# Fitting a nanobody to a Marinovum glutaredoxin

The only tryptophan in this Marinovum glutaredoxin sits in a short helix, at a site it shares with a proline-rich loop and several strands. That site was the target of a nanobody edited one residue at a time. All structures and outcomes here are model predictions, and none has been checked in an experiment.

Target sequence (possibly one domain of the protein): MSAPRPPMLIYSRSCRPCLRLARLARALSLGQLELRAAEDLPELPAEWRGQPVLCLPDGRSRIGAEAVIRALPGAVCGALVTRSRGKARHPQT

Starting nanobody: EVQLVESGGGVVQPGGSLRLSCVASRISVEDIIMAWYRQTPGNQRDWLATILSNGYIFYADSVKGRFTVSRDNAKNTVYLQMNSLRPEDTALYYCRDYDNNYWGQGTLVTVSS

A model of the two together, with the target as the first chain:
Amino acid sequence: MSAPRPPMLIYSRSCRPCLRLARLARALSLGQLELRAAEDLPELPAEWRGQPVLCLPDGRSRIGAEAVIRALPGAVCGALVTRSRGKARHPQT
Amino acid sequence: EVQLVESGGGVVQPGGSLRLSCVASRISVEDIIMAWYRQTPGNQRDWLATILSNGYIFYADSVKGRFTVSRDNAKNTVYLQMNSLRPEDTALYYCRDYDNNYWGQGTLVTVSS
């Protein structure tokens, strides 16, 4: 099993409430939540257009503001647990 | 200068499978956004799938569930596994280094009965 990757939140720069939520969530995760502006990515799946998307380490995606808001606390908590285990257990050389 | 070389195209029956390879030079595939496209004559290139440097993968609706992207960092190669192929998948397939806007020369896939 490879090391788990951090969760990633895709947001639109044109949505100011989305950007504020994204920045807060990243801060609460101590930087473990990756943020990507949709405007900086190549094409995205059509069903994602105009919506925030939370990409989870297990490969699932939560699409839309309501689904993201519901899933974000768990993703932040999971990212913090992963960070704590990685730092305490095996420092990389 | 970045070079991308696609391979693995060929002729296959409907319902068949092919795996395409995109071997990169002078840049590590793990450091860039790589994407797959295809093109039929007289049309613009269609986006199929993207793999981000962090390993997240996204698919166009037309291929989701049939096509799978993977990456082998040791071989500096990105793959496109194509299953359940249909005649409309017949096209020239390209990989792209999105960050630097380099394209491969393409590999031809023909699906016919």

Numbering is sequential along each chain rather than following an antibody scheme. Every edit was made to the nanobody, and each was built on and compared with the current lead.

## The target's Leu41–Pro45 loop and neighboring strands

Round 1 tried Tyr98→Ser in CDR3, where the tyrosine lay against the target's Leu41 and Pro42. Predicted binding was weaker. Serine still reached Pro42 but lost Leu41, probably because it was too short to cover that stretch of loop.

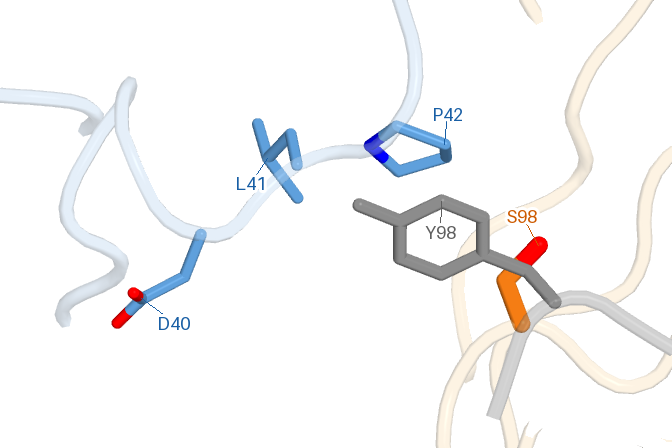
Tyr98→Ser beside the target's Asp40, Leu41 and Pro42, with the old side chain gray, the new one orange and target residues blue. Each close-up shows one of several predicted models, with close polar atoms joined by dashes; the text counts only contacts that most of the models share.

Round 2 made Phe58→Leu in CDR2. The phenylalanine filled a hydrophobic patch formed by the target's Met8, Ile10, Leu44, Pro45, Trp48 and Cys55. The variant scored far below the current lead, and no reliable binding pose emerged. Leucine kept the nonpolar character, so its shape may have been the problem.

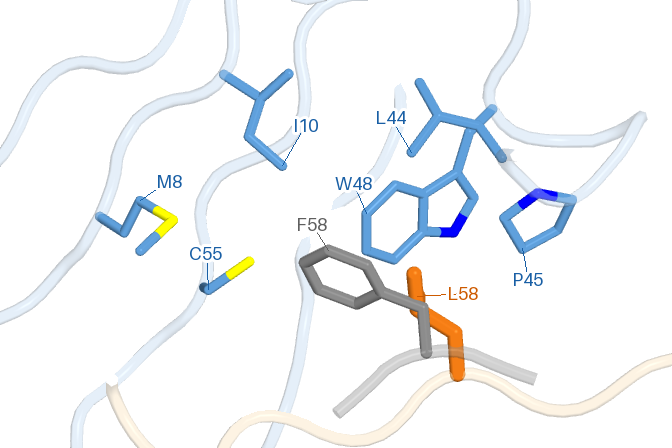
Phe58→Leu among the target's Met8, Ile10, Leu44, Pro45, Trp48 and Cys55.

Round 3 tested Tyr59→Ser, at a CDR2 position that only grazed the target's Pro45. The edit was predicted to be tolerated, with no real gain, and was not kept. Serine made no lasting contact, and the pose shifted, trading some packing along the target's loop for contacts with its Glu34, Arg36 and Cys55. The tyrosine seemed to contribute little directly.

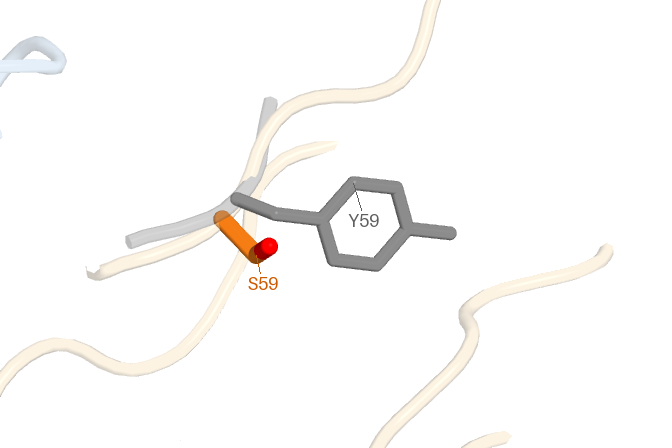
Tyr59→Ser, with no target residue near enough to be drawn.

In round 4 the edit was Tyr56→Asp. This CDR2 tyrosine rested on the target's Arg5, Met8, Cys55 and Leu56, and hydrogen-bonded to the backbone of Pro6 and Cys55. Predicted binding was far weaker, with no dependable pose. Aspartate probably failed because it removed a broad ring and put a charge against largely nonpolar neighbors.

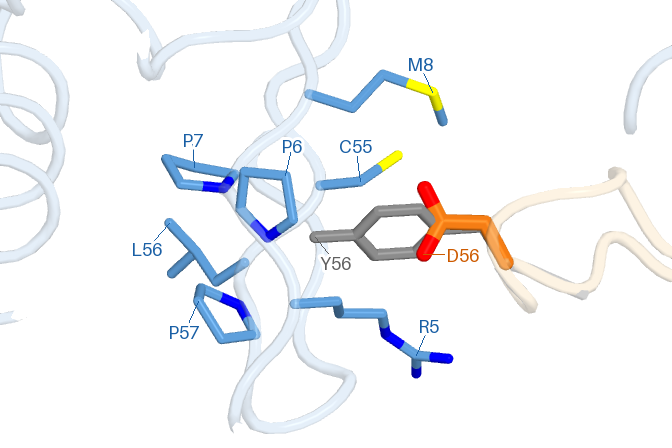
Tyr56→Asp laid onto the earlier design's pose, near the target's Arg5, Pro6, Met8, Cys55 and Leu56.

Round 5 introduced Thr50→Arg in CDR2, where the threonine touched the target's Pro42. This was predicted to be very damaging, and the complex could not be modelled with confidence. A long, charged side chain likely had no room so close to the loop, even with the target's acidic Glu43 nearby.

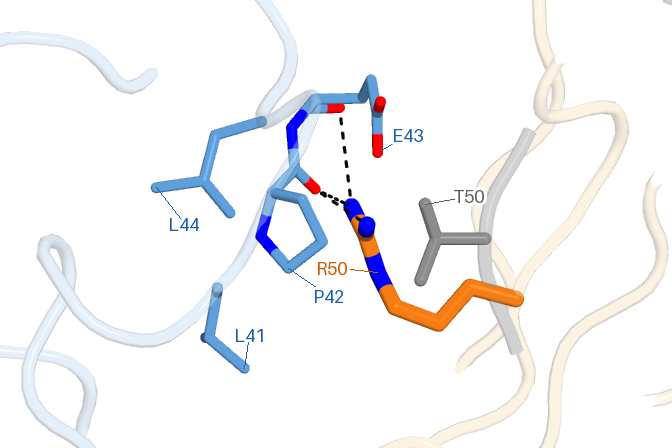
Thr50→Arg next to the target's Leu41, Pro42, Glu43 and Leu44.

## The target's Glu34–Arg36 strand and the surface around Trp48

Round 6 made Asn54→Arg, replacing a CDR2 residue that hydrogen-bonded to the target's Glu34. It scored far below the current lead, and no convincing pose was found. Arginine can pair with glutamate, but this spot may have required asparagine's compact amide, and the target's nearby Arg36 could have repelled the added charge.

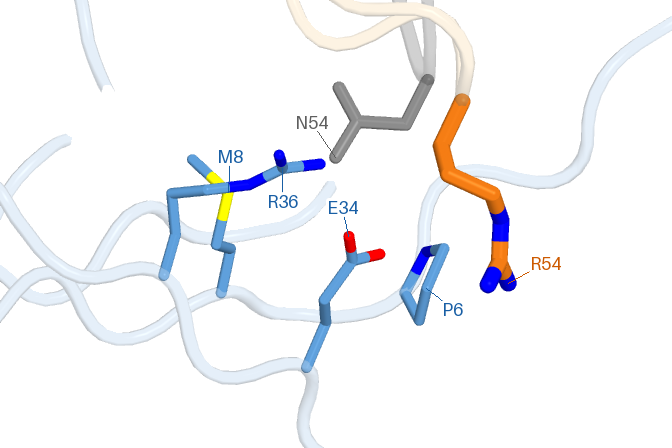
Asn54→Arg near the target's Pro6, Met8, Glu34 and Arg36.

Round 7 tried Phe58→Ile, again at the ring occupying the hydrophobic patch that included the target's Met8, Leu44, Pro45 and Trp48. Predicted binding was stronger, and this variant became the current lead. Isoleucine touched only Pro45 and Trp48, and the nanobody settled differently. Its Glu30 and Ser53 gained backbone hydrogen bonds with the target's Arg5, and its Leu52 packed against Cys55. In exchange, the nanobody's Ile33 left Pro42, its Tyr37 lost a hydrogen bond to Glu43, and its Trp47 left Leu44.

The benefit may have come from this rearrangement. Isoleucine branches closer to the backbone than leucine does, but the contacts did not explain why the two isomers fared so differently.

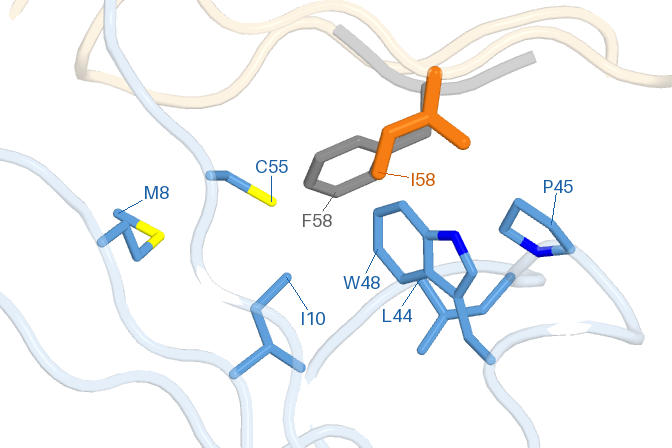
Phe58→Ile with the target's Met8, Ile10, Leu44, Pro45, Trp48 and Cys55.

Round 8 moved to CDR1 with Ile33→Asn. In the shifted pose, the isoleucine lay against the target's Arg36 and Leu41. The variant scored far below the current lead and gave no trustworthy pose. Asparagine is similar in size but polar, which suggested that nonpolar contact with the leucine and the arginine's hydrocarbon stem mattered.

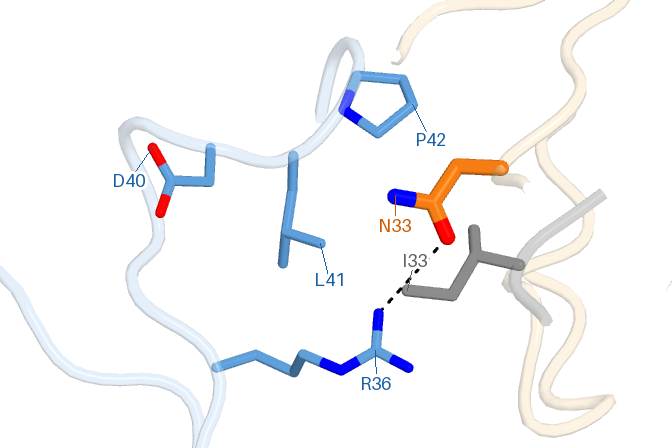
Ile33→Asn beside the target's Arg36, Asp40, Leu41 and Pro42.

Round 9 put Ile33→Trp at the same spot, against the target's Arg36 and Leu41. Predicted binding was much weaker, again without a settled pose. Being hydrophobic was apparently not enough, and the large indole probably overfilled the space.

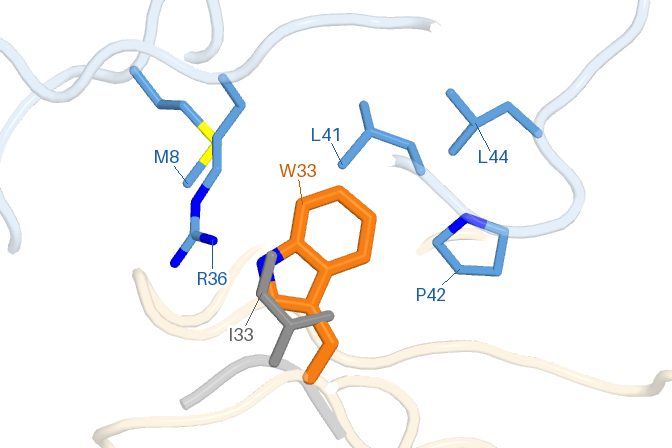
Ile33→Trp near the target's Met8, Arg36, Leu41, Pro42 and Leu44.

Round 10 tested Tyr56→Phe. By then the tyrosine packed against the target's Trp48, Cys55, Gly59, Arg60 and Ser61, and also hydrogen-bonded to Ser61. The edit was predicted to be advantageous and was carried forward alongside Ile58. Phenylalanine kept all that packing without the hydrogen bond, while the nanobody's Ser53 lost its backbone bond to Arg5. The ring seemed to be the useful part, consistent with the aspartate result. The hydroxyl may not have repaid the cost of shedding its surrounding water.

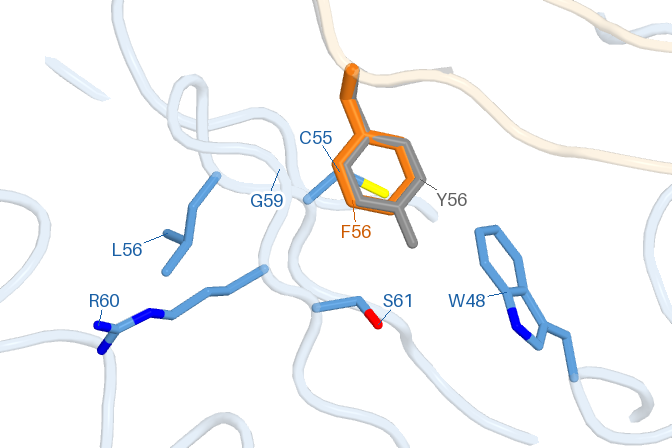
Tyr56→Phe against the target's Trp48, Cys55, Gly59, Arg60 and Ser61.

## Around the target's Arg36 and Asp40

Round 11 made Ile33→Asp, where the isoleucine still rested on the target's Arg36 and Leu41. It scored far below the current lead. The aspartate did form a salt bridge with Arg36, but the Leu41 packing disappeared. The nanobody's Leu52 also came away from Cys55, and its Asn54 lost contact with Arg5 and the Pro6 backbone. The charge pair evidently did not make up for the lost packing and the disturbance to CDR2.

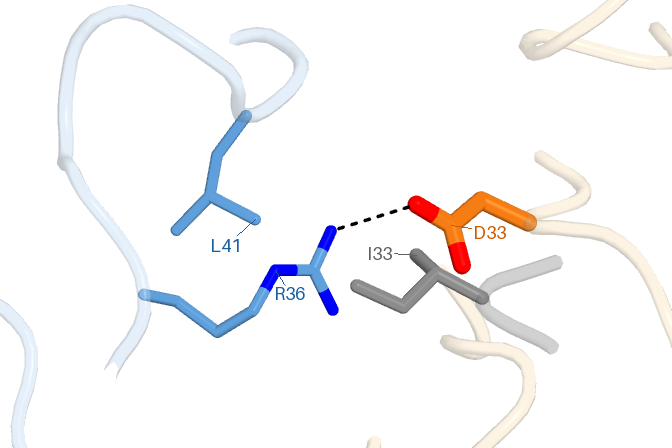
Ile33→Asp beside the target's Arg36 and Leu41.

In round 12 the edit was Tyr98→Asn. The tyrosine now covered the target's Asp40, Leu41 and Pro42 and hydrogen-bonded to the Leu41 backbone. Predicted binding was stronger, so Asn98 joined the current lead. Asparagine hydrogen-bonded to the Asp40 backbone and kept contact with Pro42, while the nanobody's Ile33 picked up the target's Met8. The amide may have reached a backbone partner that serine could not, although serine had been tested in the earlier pose, so the comparison was imperfect.

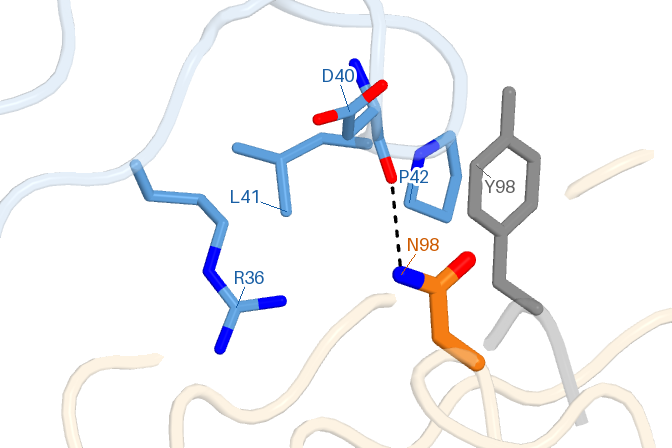
Tyr98→Asn near the target's Arg36, Asp40, Leu41 and Pro42.

Round 13 tried Asp99→Ser at the neighboring CDR3 position, whose aspartate formed a salt bridge with the target's Arg36. This was predicted to be strongly damaging. Serine held no stable contact, and the nanobody's Ile33 lost Met8. The likely cause was the missing charge pair. Arg36 appeared to welcome an acidic partner from position 99, though not at the expense of the packing at position 33.

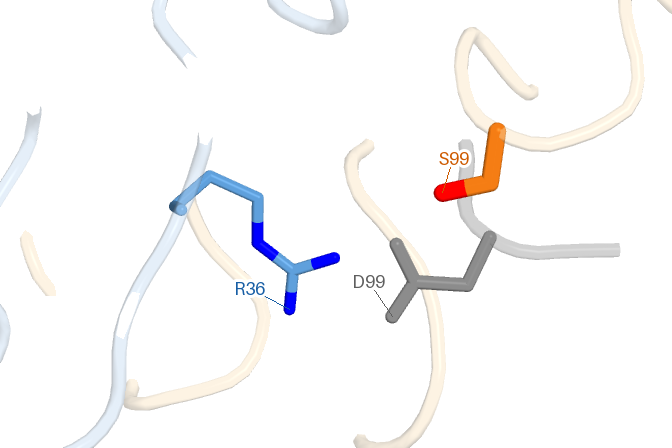
Asp99→Ser with the target's Arg36.

Round 14 tested Ile33→Val, with the isoleucine now touching the target's Met8, Arg36 and Leu41. The variant scored about level with the current lead, and Ile33 stayed. Valine retained only Leu41. Elsewhere, the nanobody's Thr50 gained contact with Pro42 and its Asn54 lost Pro57. Together with the other substitutions here, this pointed to a need for a modestly sized, nonpolar side chain.

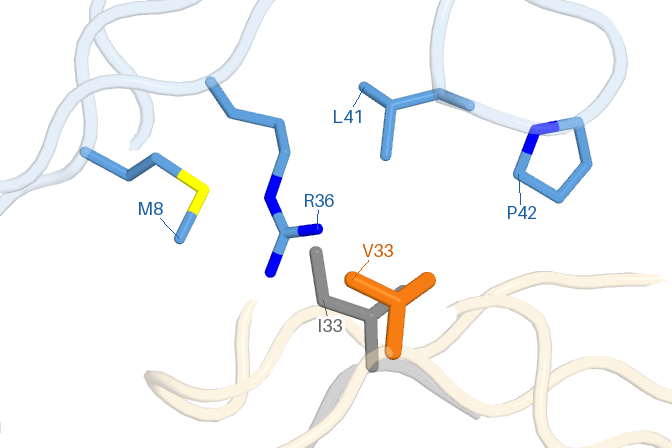
Ile33→Val among the target's Met8, Arg36, Leu41 and Pro42.

## CDR2 at the target's Pro45, Trp48 and Cys55

Round 15 made Ile58→Trp, where the isoleucine touched the target's Pro45 and Trp48. Predicted binding was essentially unchanged, and Ile58 was retained. Tryptophan kept those contacts, added Leu44 and hydrogen-bonded to the Glu43 backbone, while the nanobody's Ser53 lost its hydrogen bond to Glu34. Gains and losses may have cancelled. With tryptophan tolerated and leucine not, albeit in different backgrounds, size alone could not explain this position.

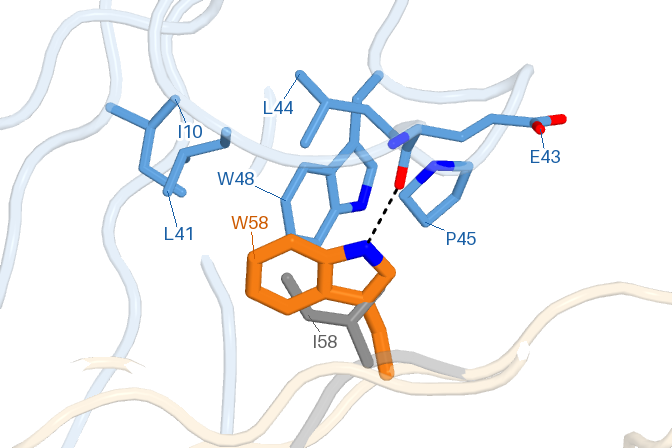
Ile58→Trp near the target's Glu43, Leu44, Pro45 and Trp48.

Round 16 tried Asn54→Ser. The asparagine now lay against the target's Arg5 and Pro57 and hydrogen-bonded to the backbone of Pro6 and Cys55. The variant scored far below the current lead, and its pose was uncertain. Serine was probably too short to bridge those backbone groups. Since arginine also failed, both the amide and its reach seemed to matter.

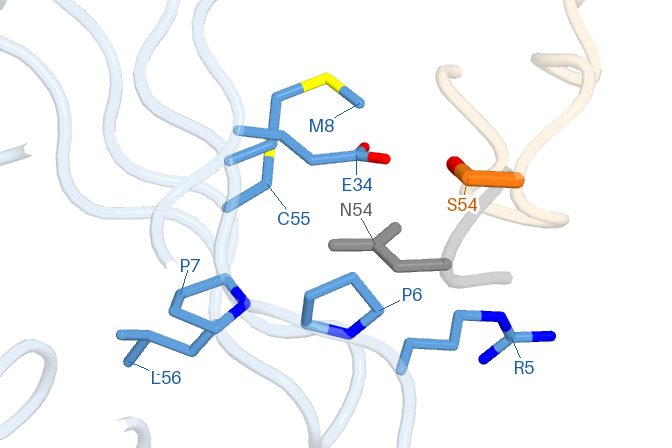
Asn54→Ser near the target's Arg5, Pro6, Met8 and Cys55.

## What this target wants from a binder

The best design combined Phe58→Ile, Tyr56→Phe and Tyr98→Asn. It scored far above the starting nanobody, and its interface was predicted with confidence.

Final nanobody: EVQLVESGGGVVQPGGSLRLSCVASRISVEDIIMAWYRQTPGNQRDWLATILSNGFIIYADSVKGRFTVSRDNAKNTVYLQMNSLRPEDTALYYCRDNDNNYWGQGTLVTVSS

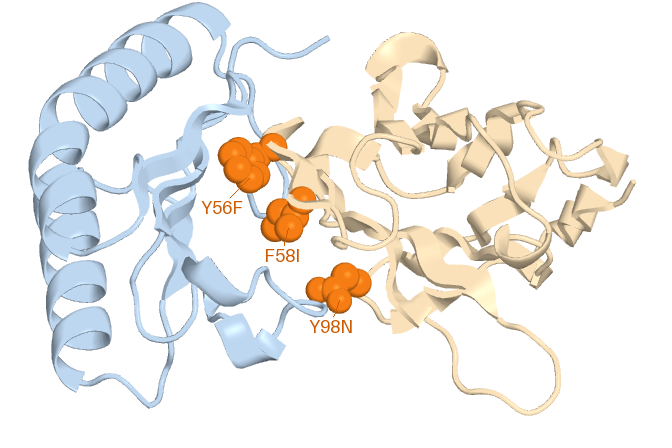
The final complex, with the target pale blue, the nanobody pale orange and the side chains that differ from the start as orange spheres.

The predictions favor an interface carried largely by CDR2. Position 56 wants an aromatic ring, preferably phenylalanine, against the target's Trp48, Cys55 and Gly59–Ser61. Position 58 suits isoleucine or tryptophan on Pro45 and Trp48, and position 54 wants asparagine to link the target's backbone at Pro6 and Cys55.

Outside CDR2, they favor isoleucine or valine at position 33 against the target's Leu41, asparagine at 98 for the Asp40 backbone, and aspartate at 99 to pair with Arg36. The nanobody's Glu30 and Asp31 also engaged the target's Arg5 in the final model, and its Trp47, Leu52 and Ser53 added further contacts, but none of these positions was edited.

The predictions argue against polar or bulky residues at 33, arginine at 50, arginine or serine at 54, aspartate at 56, leucine at 58, and serine at 98 or 99. Extra contacts or a new salt bridge did not by themselves strengthen predicted binding, so an edit is best judged by what it does across the whole interface.